Side-chain edits in a minibinder against a DinB family protein

The site on this DinB family protein mixes aliphatic side chains with histidines, tyrosines and charged groups across helices, strands and loops. A binder has to cover the nonpolar surface without burying polar groups unpartnered. All structures and binding outcomes here were computed, not measured.

Target sequence: MITIIKNTVQELIEVLAQLNSQEYIRPEISLSNATIGQHTRHIIELFQCLINEYNLGTVNYDKRKRNKEIENNLVIANLALKEIQDKIEKSDREIMVCYELGGEEINIKSNYYRELMYNLEHCIHHQALIKVALLNMPHIHINDTFGVAPSTIKHRNIEVQSGS

Starting 91-residue minibinder: MTERQKELIRRIRELKAALQALRESRAMIRETIRALEREIQALRDKGEGKNEQLLLIAYKKHYQGFERYFNYVIADFERRLKEVQEELRAL

The predicted pose of the binder on its target:
Amino acid sequence: MITIIKNTVQELIEVLAQLNSQEYIRPEISLSNATIGQHTRHIIELFQCLINEYNLGTVNYDKRKRNKEIENNLVIANLALKEIQDKIEKSDREIMVCYELGGEEINIKSNYYRELMYNLEHCIHHQALIKVALLNMPHIHINDTFGVAPSTIKHRNIEVQSGS
Amino acid sequence: MTERQKELIRRIRELKAALQALRESRAMIRETIRALEREIQALRDKGEGKNEQLLLIAYKKHYQGFERYFNYVIADFERRLKEVQEELRAL
């Protein structure tokens, strides 16, 4: 699982390394004027929330720190993604997910690996949306696996072997 | 075959590949929503876990937001694919 997540993050790093700053912040009509930077920030901040709150044993995604510089600065985004790769390998443990509704705090039992899977799925969905923007940038090389779930990659590999 | 025809054919292949990936992601999102709905209903049937029910509802609303956004993007790509196919037929 950790290797899959590191590789998924690495694919985003490799895409961002091909962008200039204008492409990173360019509003895309197909995405309701969202930017690659905005989708990248969402990926980064959710992972950061989990990783940085691991030692506390509680995670509150609704109250995660938001750093708008991530969506506007490729250097900051790249450093954050590399830090995520460096810090993500931790042992499984109980994690209480905290949620606030109507001024009342709600806590539910989860664990680090379940929350990593939630973050991975979230990351893949944002990558699929980033891929939409990249179709307007023909100079950007994208691996066939970018924005694709691991289970879908496995199914494609079975079909190629069976249909060849 | 002209260079324009070759470009349009390449663009059609790219749009179709993107649509396949987008539809697969939407299917994952929809299955996650259904799984959350089943868990919420099981808790309601037992009269248990009101706070857990609210957390799962919040997760479900988050995934429903993704589903709506994917619906929008898929519809836009379907429109773009149709436009490119019509342009190719006109050549």

Each trial edited the template, meaning the best design up to that point.

Trial 1. F66L replaced a binder ring that lay against target His122, His125 and His126. Computed binding went down. No reliable pose emerged, so lost histidine packing in this template was only a possible cause.

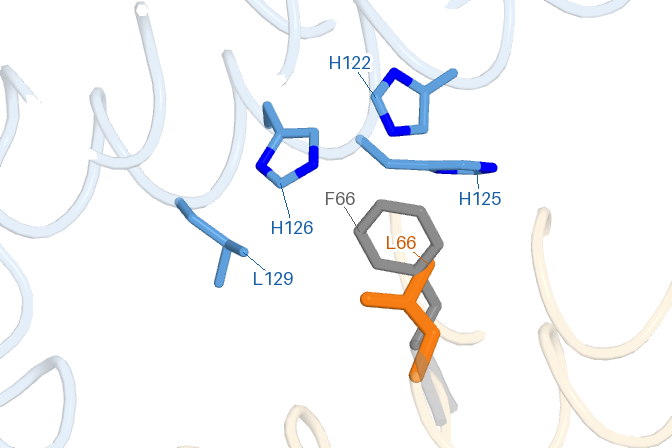
F66L beside target His122, His125, His126 and Leu129, with the old side chain gray, the new one orange and target residues blue. In every panel, a dashed line is a polar contact in that particular model; the text goes by what most predictions agree on, which may be fewer bonds.

Trial 2. L55I moved the branch point of a leucine touching target Val97, Tyr99 and Ile108. The edit was predicted to weaken binding. The complex could not be placed confidently, but leucine's shape may have mattered beyond its hydrophobicity.

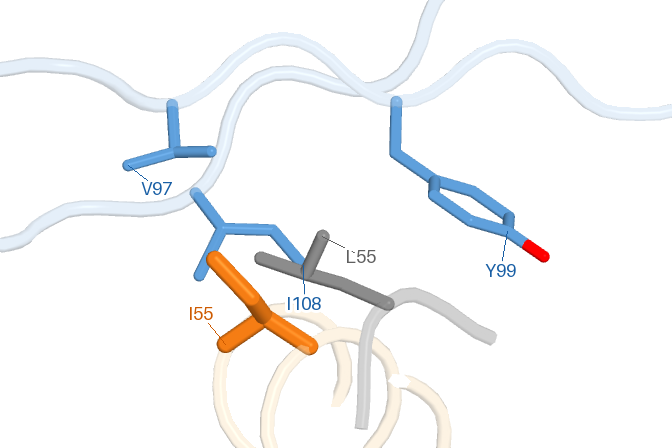
L55I with target Val97, Tyr99 and Ile108.

Trial 3. S25E and D76A changed a serine grazing target His125, Ala128 and Gly147, and an aspartate hydrogen-bonded to target Ser30. Predicted affinity fell. Without a trustworthy pose or separate edits, the cause stayed unresolved.

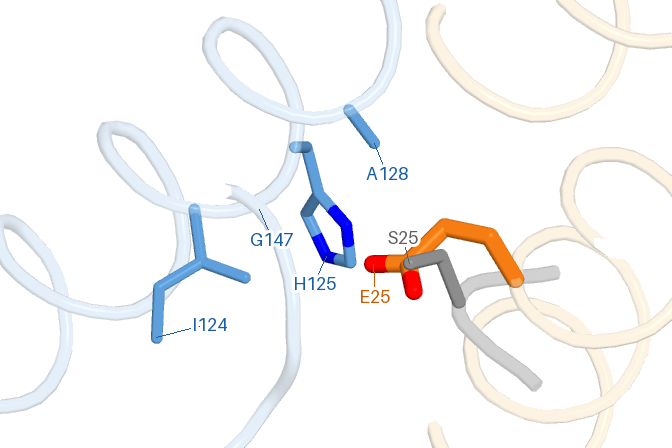
S25E with target Ile124, His125, Ala128 and Gly147.

Trial 4. E52L replaced a glutamate resting on target Ile108, while Y69F altered a tyrosine that touched target Leu31, His39 and Leu129 and hydrogen-bonded to the Leu31 backbone. Computed binding hardly moved, and the template stayed. Binder Leu52 brushed target Arg114, and binder Phe69 retained only Leu129, suggesting that the hydrogen bond was dispensable.

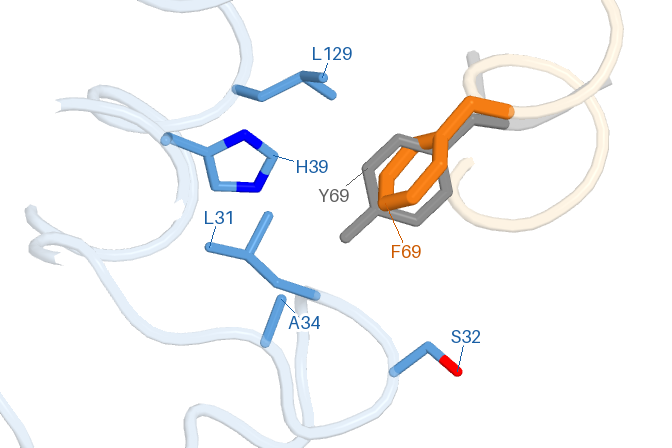
Y69F with target Leu31, Ser32, Ala34, His39 and Leu129.

Trial 5. A21I enlarged an alanine on the binder's first helix that scarcely reached target Lys131. Predicted affinity rose sharply, and this became the template. The isoleucine nestled against target Ala128, Lys131, Val132 and Leu135, probably burying a largely nonpolar helical patch that alanine had left open. Elsewhere, binder Glu52 gained a salt bridge to target Arg114.

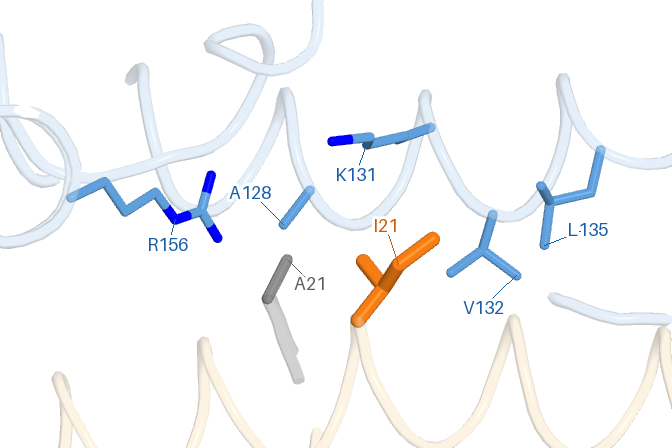
A21I with target Ala128, Lys131, Val132, Leu135 and Arg156.

Trial 6. A17G and L55A trimmed an alanine skimming target Leu135 and a leucine now seated on target Ile108, Ser110 and Arg114. Computed binding went down steeply. Binder Gly17 had no stable contact, Ala55 kept only target Ile108, and binder Asn51 and Glu52 lost their links to target Lys109 and Arg114. The leucine probably anchored this region, although glycine may also have loosened the first helix.

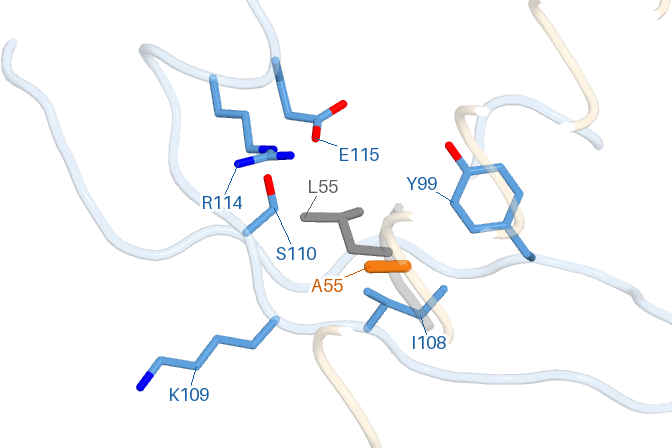
L55A with target Tyr99, Ile108, Lys109, Ser110, Arg114 and Glu115.

Trial 7. E52K reversed the charge paired with target Arg114, and Y63R replaced a tyrosine that contacted target Tyr118 and hydrogen-bonded to Glu121. The pair was predicted to impair binding. The new arginine formed a salt bridge with Glu121 but left Tyr118, while the lysine sat near Arg114. Repulsion, lost packing or both could have outweighed the new bridge.

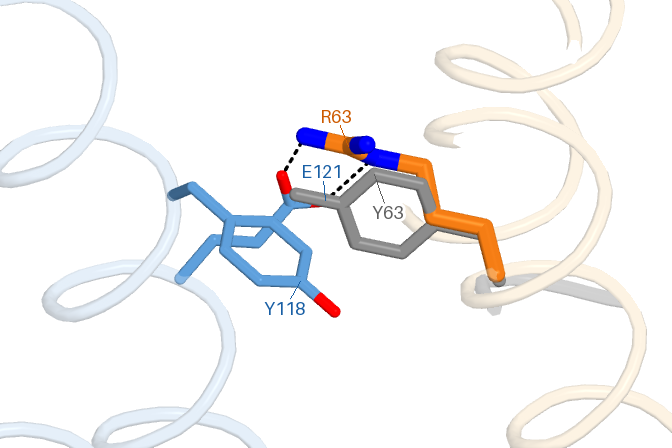
Y63R with target Tyr118 and Glu121.

Trial 8. S25Y replaced a serine hydrogen-bonded to target His125, and Y63R again removed the ring beside target Tyr118 and Glu121. Predicted affinity fell. The arginine paired with Glu121, and binder Tyr25 reached target Ala128 and the Gly147 backbone. However, binder Ile21 lost target Ala128, Lys131 and Val132, so the bulky ring may have displaced a valuable neighbour.

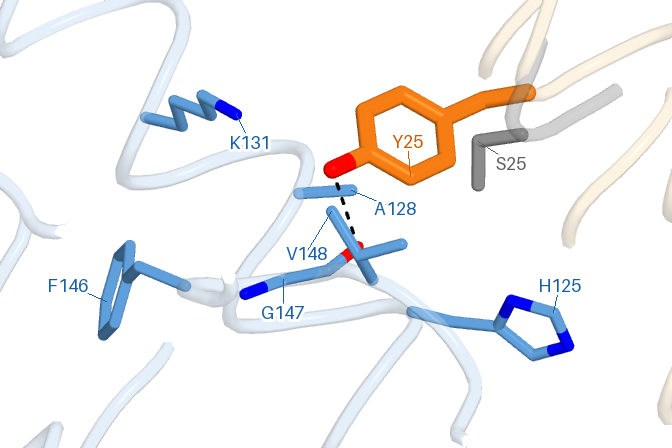
S25Y with target His125, Ala128, Lys131, Phe146, Gly147 and Val148.

Trial 9. E14I and M28E changed first-helix residues with only glancing contacts, the glutamate near target Leu135 and the methionine near target His125, Ala149, Ser151 and Thr152. Computed binding went up, and both edits were carried forward. Binder Glu28 hydrogen-bonded to Thr152 and the Ala149 backbone, whereas binder Ile14 remained peripheral. Those bonds offered a plausible explanation, though neither edit was tested alone.

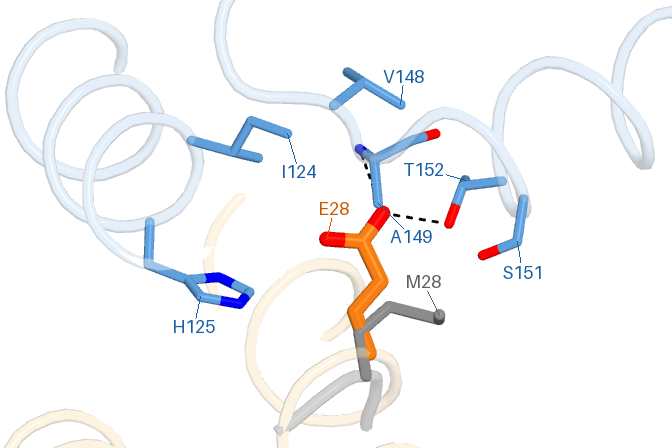
M28E with target Ile124, His125, Val148, Ala149, Ser151 and Thr152.

Trial 10. H62G, F66L and F77N removed three second-helix rings, which had respectively contacted target Tyr118; His122, His125 and His126; and Ser30 and Val132. Together they were predicted to improve binding and entered the template. Binder Gly62 made little contact, Leu66 kept target His125, and Asn77 hydrogen-bonded to the target Ser30 backbone. Binder Tyr63, Tyr69 and Tyr72 gained packing. Since F66L alone had been unfavorable, its effect probably depended on its surroundings or was outweighed here.

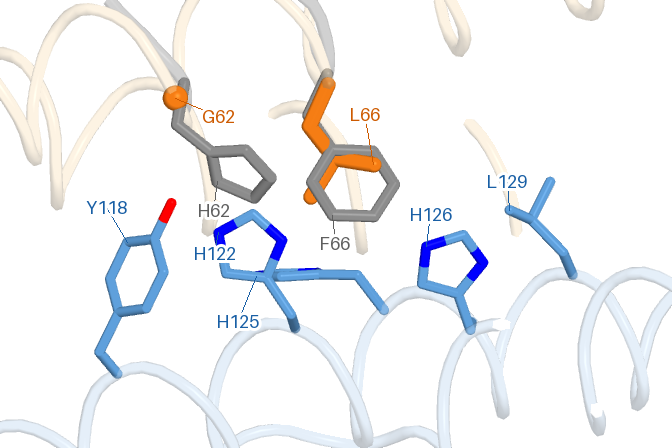
F66L and H62G with target Tyr118, His122, His125, His126 and Leu129.

Trial 11. I29F put a ring in place of an isoleucine lying against target His125. Predicted affinity held steady, and the edit was not kept. Phenylalanine touched the same histidine, its extra bulk apparently finding no further partner.

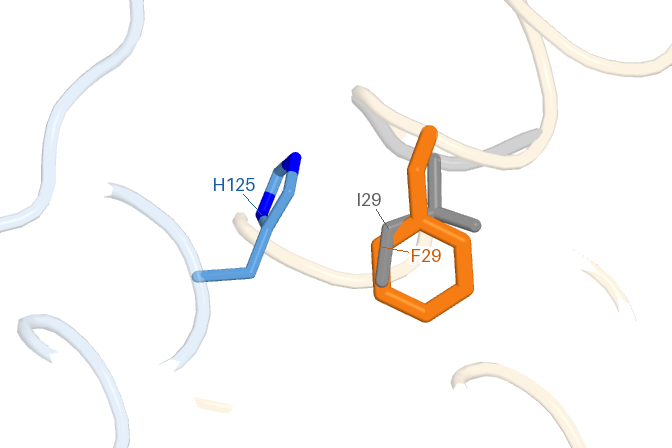
I29F with target His125.

Trial 12. A17L, L56F and Y59F changed an alanine on target Leu135, a leucine grazing target Arg114, and a tyrosine that met target Tyr118 and hydrogen-bonded to Ser110 and Glu115. Computed binding was essentially unchanged, so the template stood. The first two positions kept their contacts. Binder Phe59 lost the hydrogen bonds but lay against target Arg114, Glu115 and Tyr118, and added packing may have compensated.

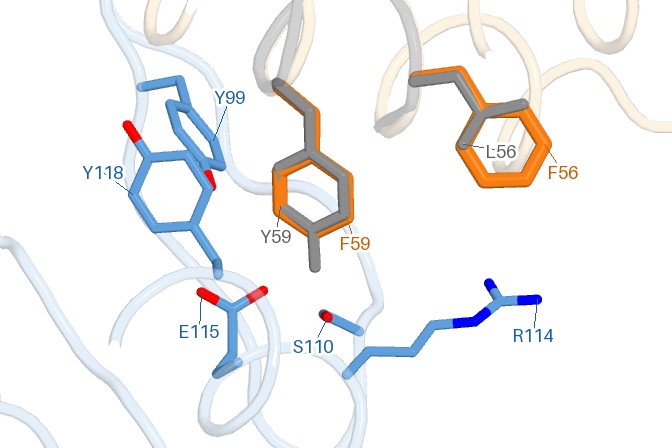
Y59F and L56F with target Tyr99, Ser110, Arg114, Glu115 and Tyr118.

Trial 13. Y63L replaced the tyrosine now touching target Tyr118, Glu121 and His122. Little changed in predicted affinity, and tyrosine was retained. Leucine kept Glu121 and His122, while binder Thr32 gained a hydrogen bond to Glu121. An aromatic ring seemed unnecessary in this template.

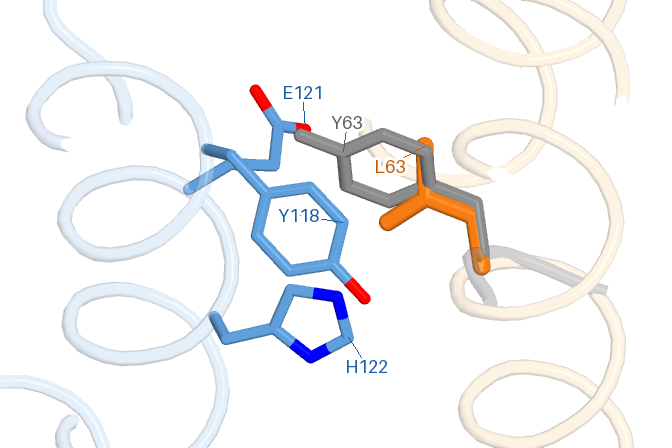
Y63L with target Tyr118, Glu121 and His122.

Trial 14. I21V shortened the isoleucine on target Ala128, Lys131, Val132 and Leu135, and N51K replaced an asparagine hydrogen-bonded to the target Lys109 backbone. Computed binding stayed about level, and neither edit was adopted. Valine lost only Leu135, probably covering enough of the patch. The new lysine merely brushed target Ile108, while binder Arg80 gained a hydrogen bond to the target Ile29 backbone.

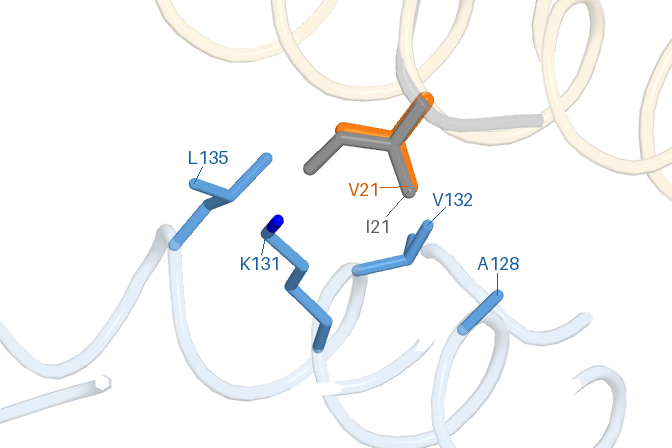
I21V with target Ala128, Lys131, Val132 and Leu135.

Trial 15. I29H, K61M and G62D altered the isoleucine on target His125, a lysine skimming target Tyr99 and Leu101, and a glycine near target Tyr118 and His122. The set was predicted to weaken binding. The new histidine hydrogen-bonded to His125, the aspartate to Tyr118 and His122, and the methionine met Leu101. Yet binder Tyr59, Tyr63 and Phe70 each lost packing. That loss, or the cost of desolvating aspartate, may have exceeded the gains.

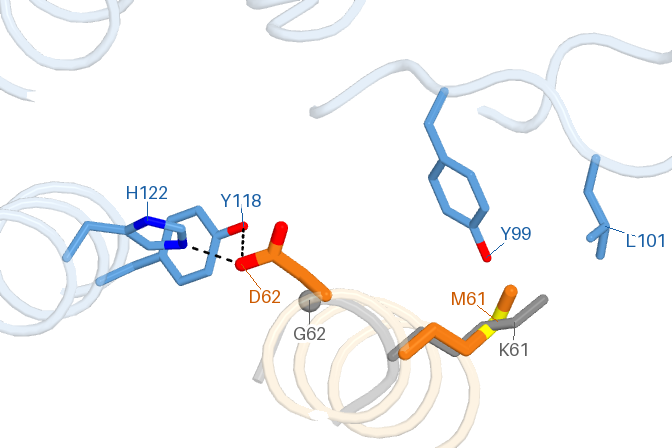
G62D and K61M with target Tyr99, Leu101, Tyr118 and His122.

Trial 16. A18I, S25Q and D76T changed an alanine just reaching target Val132 and Leu135, and residues hydrogen-bonded to target His125 and Ser32, respectively. Predicted affinity remained similar, leaving the template in place. Both hydrogen bonds survived, the glutamine also reached target Ala128 and Gly147, and the isoleucine settled onto Val132 and Leu135. Contacts lost by binder Ala17, Ile21 and Glu24 may have cancelled these gains.

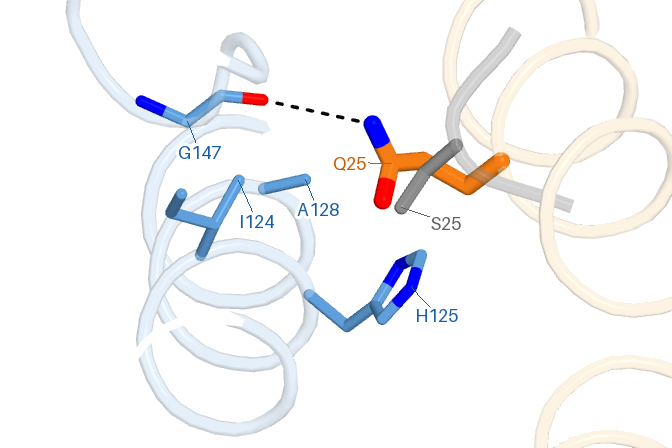
S25Q with target Ile124, His125, Ala128 and Gly147.

The best design came from trial 10 and carried E14I, A21I, M28E, H62G, F66L and F77N. Its interface was confidently modelled, and its predicted binding was far stronger than at the start.

Final sequence: MTERQKELIRRIRILKAALQILRESRAEIRETIRALEREIQALRDKGEGKNEQLLLIAYKKGYQGLERYFNYVIADNERRLKEVQEELRAL

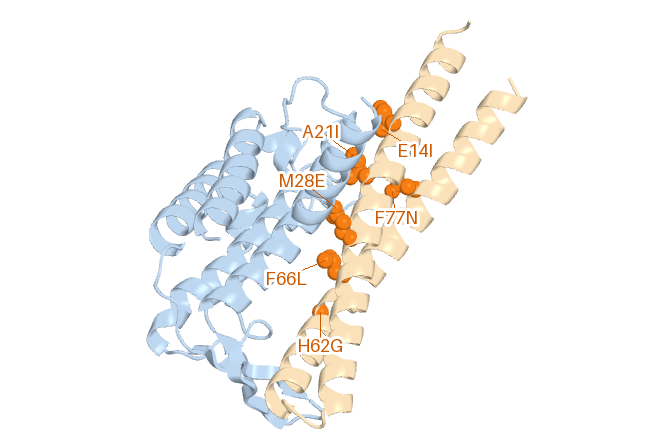
The final complex, with the target pale blue, the binder pale orange and side chains differing from the start as orange spheres.

Overall, the predictions favored a branched aliphatic residue at binder position 21, against the target patch around Val132, and leucine at 55, beside target Ile108. The favored interface also had acidic residues at binder 24 and 52 facing target Arg156 and Arg114, and a hydrogen-bonding residue at 25 for target His125. Binder Glu28 and Asn77, both bonded to target loop backbones, were favored only within combined edits, as were the smaller residues at 62 and 66. Binder positions 29, 59 and 63 accepted alternative hydrophobic side chains. The predictions argued against reshaping binder Leu55 or shrinking Phe66 alone and, less certainly because edits were combined, against positive charge at 52 or 63, glutamate or tyrosine at 25, and aspartate at 62.